The target was a DUF4468 domain-containing protein from Acinetobacter.

Target sequence: MKKIILGCLISLTVSSAFAERFHAEDYSKVLENLSGDKAQIFEKSKQWVAQNFNSSKDVLQYENKDQGRLIVKGTTSPKCDSQVGKLECYGYSQAHIGFTLTIDIQDHRARLLFQNMNYALHNNVPLDDPITDRLVKNRFNDVIDSFQAQESGVSDKW

Starting binder sequence: DDLDISEFSPAVQAVIRELLPILRREFAELRASGMSIRQAAREALKEVFFDGNLLVRRYGLSTEDTEIVLEEGILRIAELVKRNYGYEFTLDN

All structures and binding effects described here were computed, and only experiments could confirm them.

## Variant 1: N53Y, E71A and L91Q

The variant carrying N53Y, E71A and L91Q was predicted to bind far worse than the starting design, which remained the baseline. In the binder's second helix, N53 had hydrogen-bonded to the backbone of target E88 and rested against E88 and Y92; tyrosine kept only the packing with E88. Binder L91 had nestled against target K86, L87 and Y90, whereas glutamine found no stable partner, and E71A removed a faint contact with target L87. The binder also shifted, and no single swap could be blamed.

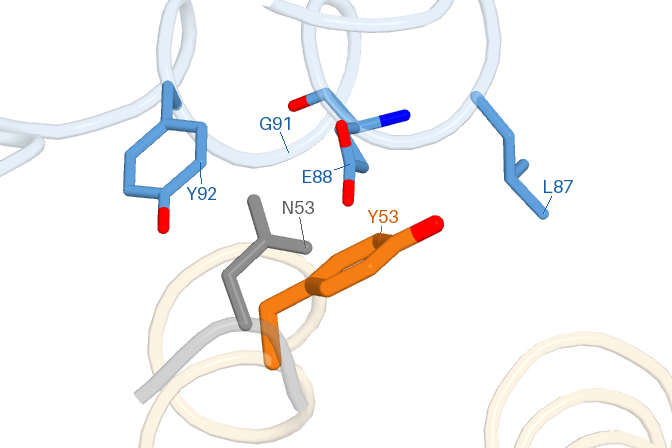
Binder swap N53Y, with the old side chain in gray, the new one in orange and target L87, E88, G91 and Y92 in blue. Throughout, dashed lines are the polar contacts of just the one model drawn; a bond that most other predictions lack is treated as absent in the text.

## Variant 2: K46T

In the model, K46T appeared to leave the binder far worse at binding the target. Binder K46, in the second helix, had lain against target Q94, and with threonine the binder could not be placed reliably. Threonine may have been too short to reach, and its branched side chain generally suits helices less well.

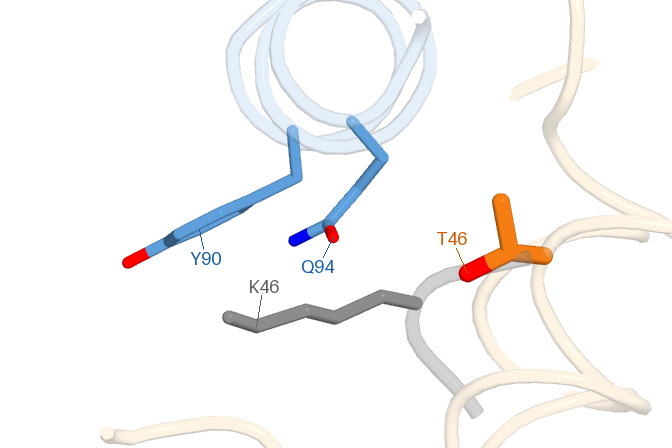
Binder swap K46T with target Y90 and Q94.

## Variant 3: K46D, N53D and E71D

With K46D, N53D and E71D, the complex was predicted to hold together far less tightly than the baseline. The original residues had met target Q94, E88 and Y92 and grazed L87, but the variant's position was too uncertain to assign contacts. Aspartate at binder position 53 may have been repelled by the similarly charged target E88, although this swap was not tested alone.

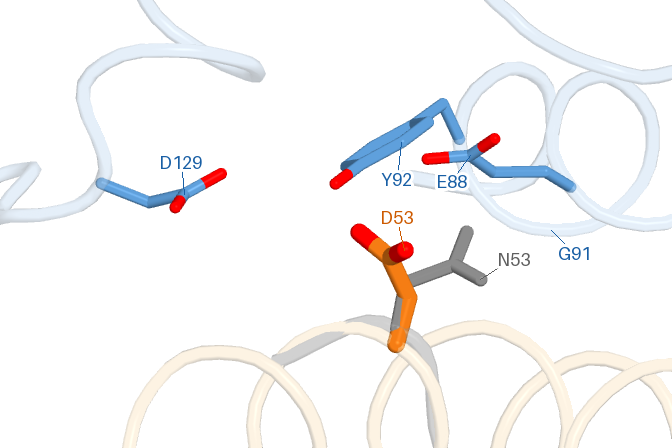
Binder swap N53D, overlaid on the baseline's pose, with target E88, G91, Y92 and D129.

## Variant 4: R58M

According to the structural model, R58M greatly decreased binding. Binder R58, in the second helix, had formed a salt bridge with target D128, and the methionine variant gave no dependable arrangement. Methionine is long and flexible but uncharged, so losing the charge pair was a plausible cause.

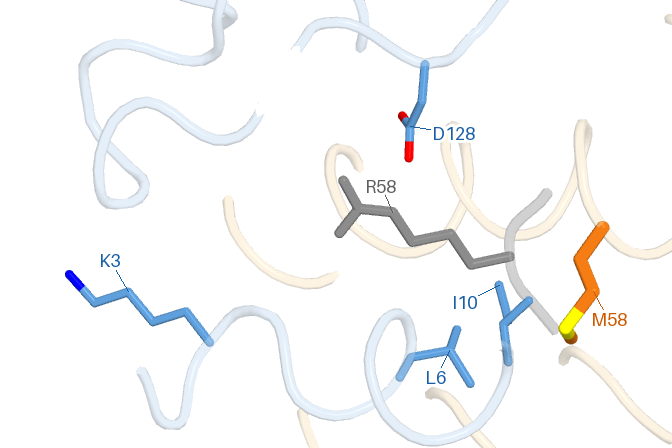
Binder swap R58M with target K3, L6, I10 and D128.

## Variant 5: F50L

Introduced into the binder, F50L improved the predicted affinity, and this variant became the baseline. From the second helix, phenylalanine had contacted target G91, Y92, A95 and Y119. Leucine kept G91 and A95, gave up the tyrosines and reached Q94. The binder shifted, and its K46 gained packing against target Y90. A smaller hydrophobic side chain may have let the helix settle more comfortably against the target.

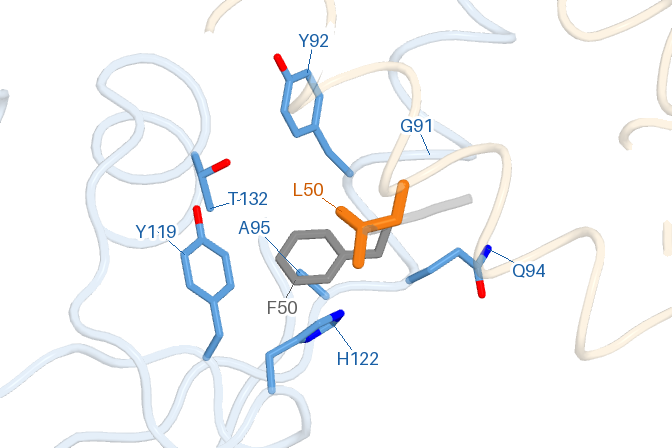
Binder swap F50L with nearby target residues, including G91, Y92, Q94, A95 and Y119.

## Variant 6: I22D

The I22D variant was predicted to bind far worse than the new baseline. Binder I22, in the first helix, had leaned on target K3; with aspartate, no trustworthy complex emerged. An acid near a lysine can look attractive, but lysine also offers a hydrocarbon stem for packing. The swap may have sacrificed that contact or unsettled the binder's own helix.

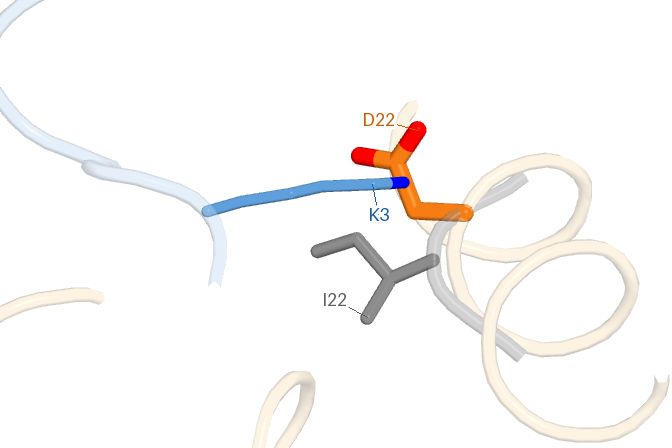
Binder swap I22D, overlaid on the baseline's pose, with target K3.

## Variant 7: L70T

L70T appeared to make the modelled binder much poorer at binding. Binder L70, in the third helix, had rested against target E88, and threonine left the docking uncertain. Leucine probably covered the nonpolar part of that glutamate in a way the shorter, more polar threonine could not.

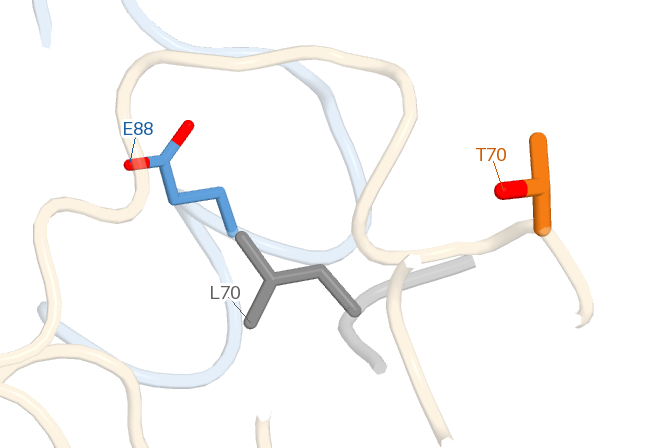
Binder swap L70T, overlaid on the baseline's pose, with target E88.

## Variant 8: R57H

The complex with the R57H variant was computed to be far weaker than the baseline's. Binder R57, in the second helix, had lain along target I131, while histidine yielded no reliable placement. In the starting design, this arginine had also paired with target D129. Histidine, shorter and mostly neutral, may have lacked the reach or the charge for this region.

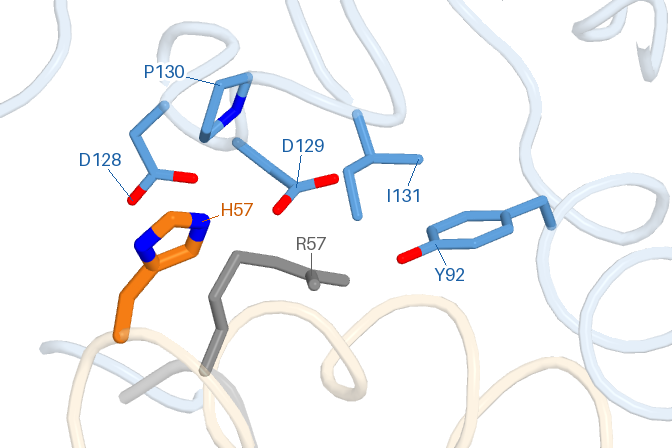
Binder swap R57H, overlaid on the baseline's pose, with target Y92, D128, D129, P130 and I131.

## Variant 9: E7D, N53V and E71Y

According to the model, E7D, N53V and E71Y together decreased binding, so the F50L design remained the baseline. Valine at binder position 53 lost the hydrogen bond to the target's E88 backbone but fitted against E88, G91 and Y92. Binder Y71 pressed on target L87, which glutamate had only brushed, and loop position 7 had no lasting contact either way. Elsewhere, binder R25 and L54 lost their packing with target K3 and I5, respectively. The new contacts may not have repaid these losses, but the swaps' effects could not be separated.

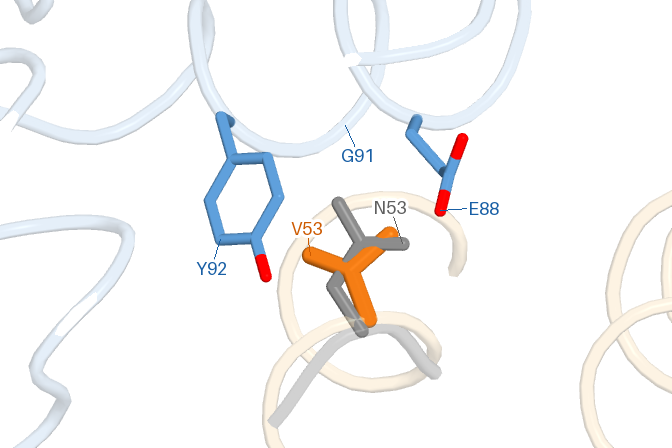
Binder swap N53V with target E88, G91 and Y92.

## Variant 10: L50W, L54K and L70F

Introduced together, L50W, L54K and L70F severely compromised the predicted affinity. Binder W50 kept target Q94 and A95, lost G91 and reached Y119 and H122. Binder position 54 traded packing against target I5 and D129 for a salt bridge with D128, while binder F70 touched target L87 as well as E88. The binder moved, however, and its R25 and R57 came away from target K3 and I131. The bulkier rings may have gained local contacts at the expense of the overall fit.

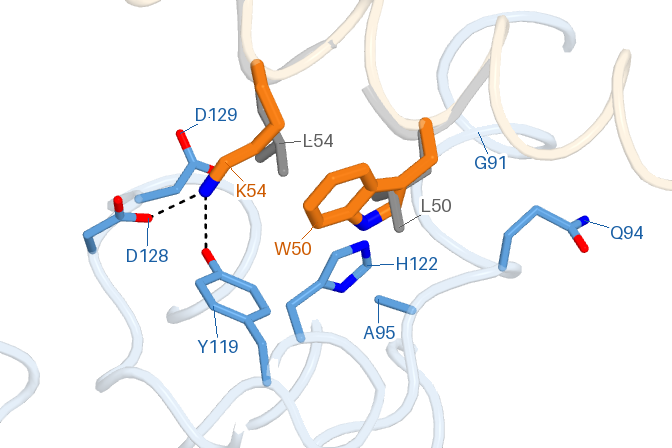
Binder swaps L50W and L54K with target G91, Q94, A95, Y119, H122, D128 and D129.

## Variant 11: L54Y, E71K and F89L

The variant combining L54Y, E71K and F89L was predicted to bind far worse. Binder L54 had contacted target I5 and D129, binder E71 had skimmed target L87, and F89, in a binder loop, had covered target L87 and Y90. The new complex was too uncertain to interpret. Crowding at position 54 and loss of aromatic packing at 89 were both possible causes.

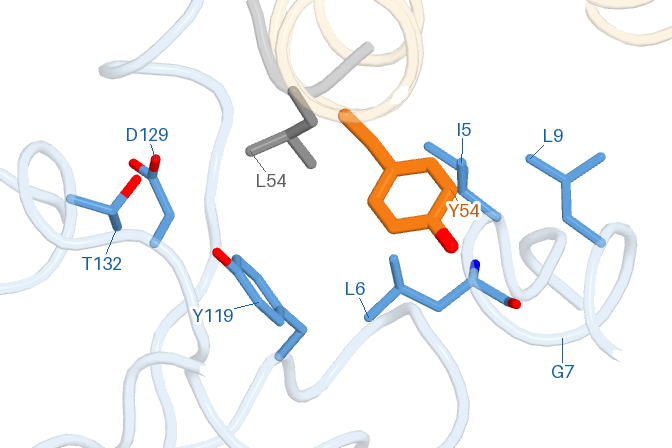
Binder swap L54Y, overlaid on the baseline's pose, with target residues including I5, Y119 and D129.

## Variant 12: R25Q, N53V and L70I

In the model, R25Q, N53V and L70I appeared to leave the binder better at binding, and all three joined F50L in the baseline. R25, in the binder's first helix, had touched target K3, bringing positive charges together. Glutamine made no persistent contact, which may have relieved repulsion. Binder V53 gave up the backbone hydrogen bond to target E88 and sat against G91 as well as Y92. Binder I70 kept target E88 and added the hydrophobic L87. Meanwhile, binder L50 and L54 lost contact with target G91 and I5, respectively.

N53V had also appeared in variant 9, where predicted binding fell, so valine could not be credited apart from its companions.

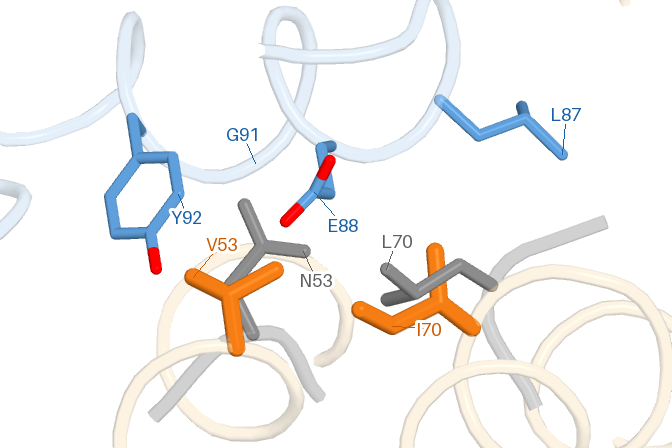
Binder swaps N53V and L70I with target L87, E88, G91 and Y92.

## Variant 13: V53N, L54I and E64D

The complex carrying V53N, L54I and E64D was predicted to be far less tight than the updated baseline. Binder V53 had contacted target G91 and Y92, and binder L54 had met target Y119 and D129, while binder E64 had no regular target partner. The variant found no convincing position. Since asparagine had been compatible with earlier baselines, the altered branching at 54 was a reasonable suspect, though an unproven one.

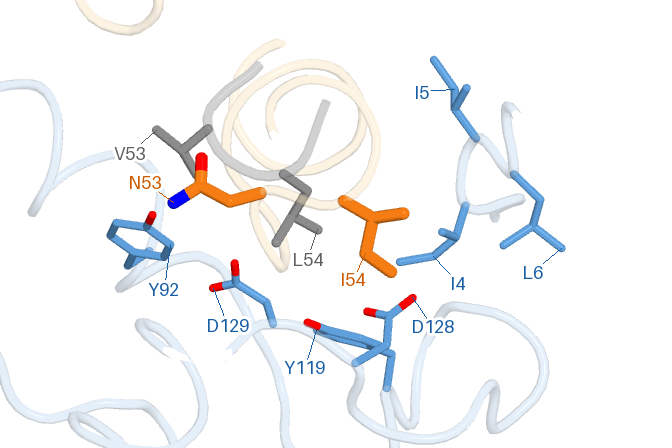
Binder swaps V53N and L54I, overlaid on the baseline's pose, with target residues including Y92, Y119 and D129.

## Variant 14: L50F, V53N and I70L

According to the structural model, L50F, V53N and I70L sharply decreased binding. These swaps restored the starting sequence except for R25Q. Binder F50 returned to target G91, Y92, A95 and Y119, binder N53 recovered its hydrogen bond to target E88, and position 70 lost target L87. The binder shifted, separating its K46 from target Y90 and its L54 from target Y119. This suggested that L50, V53 and I70 mattered as a group, outweighing the restored hydrogen bond.

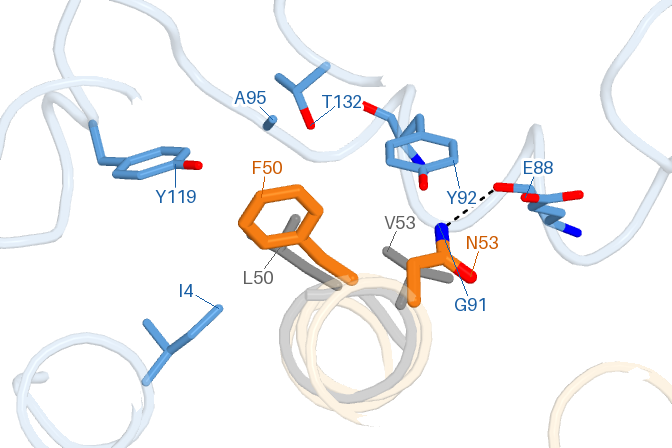
Binder swaps L50F and V53N with target residues including E88, G91, Y92, A95 and Y119.

## Variant 15: D51Q, E64A and E72K

Introduced into the binder, D51Q, E64A and E72K improved the predicted affinity and were kept. In the second helix, D51 had grazed target H122, and glutamine added only glancing contacts with target I4 and I5. Positions 64 and 72, in the third helix, had no sustained target contact before or after. The contacts did not explain the gain; reduced negative charge or more stable helices might have contributed.

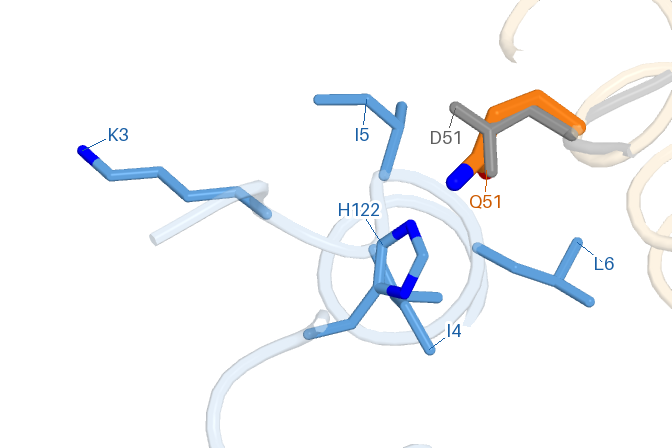
Binder swap D51Q with target K3, I4, I5, L6 and H122.

## What the predictions favored

Variant 15 was the best design overall and was predicted to bind far better than the start. It carried R25Q, F50L, D51Q, N53V, E64A, L70I and E72K.

Final binder sequence: DDLDISEFSPAVQAVIRELLPILRQEFAELRASGMSIRQAAREALKEVFLQGVLLVRRYGLSTADTEIVIEKGILRIAELVKRNYGYEFTLDN

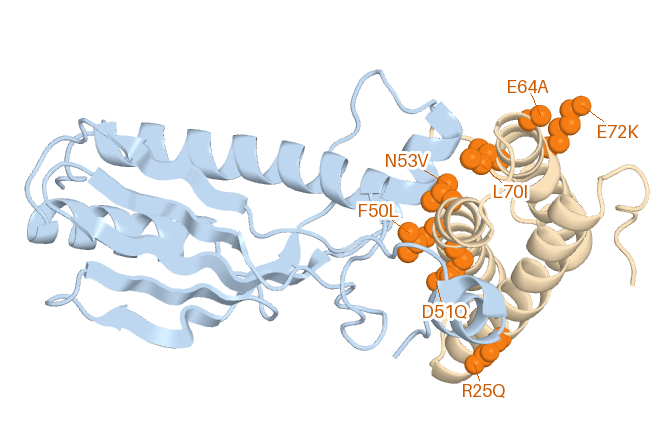
The final complex, with the target in pale blue, the binder in pale orange and side chains that differ from the start as orange spheres.

The predictions favored hydrophobic coverage of the target's helical surface around L87, Y90, G91 and Y92. In the confidently modelled final interface, binder F49, I70, L75, F89 and L91 gathered around target L87, with F49, F89 and L91 also meeting target Y90. Moderately sized aliphatic side chains were preferred at binder positions 50, 53 and 70, although only leucine at 50 showed its benefit in isolation. Leucine also persisted at 54, against target Y119 and D129.

Around this patch, the models favored long, basic binder side chains: K46 against target Y90 and Q94, R57 against target I131, and R58 paired with target D128 despite the nearby positive charge of target R21. Binder E26 and E47 formed salt bridges with target K2, and E47 hydrogen-bonded to target H122, though neither was varied. Neutral residues at binder positions 25 and 51 accompanied predicted gains, but only in combinations.

The predictions argued most directly against shortening binder K46 or R57, removing the charge of R58, or placing small polar residues at 22 or 70. Less directly, they warned against replacing L54, F89 or L91, and against bulky rings at 50 and 53, where compact nonpolar side chains appeared to fit best.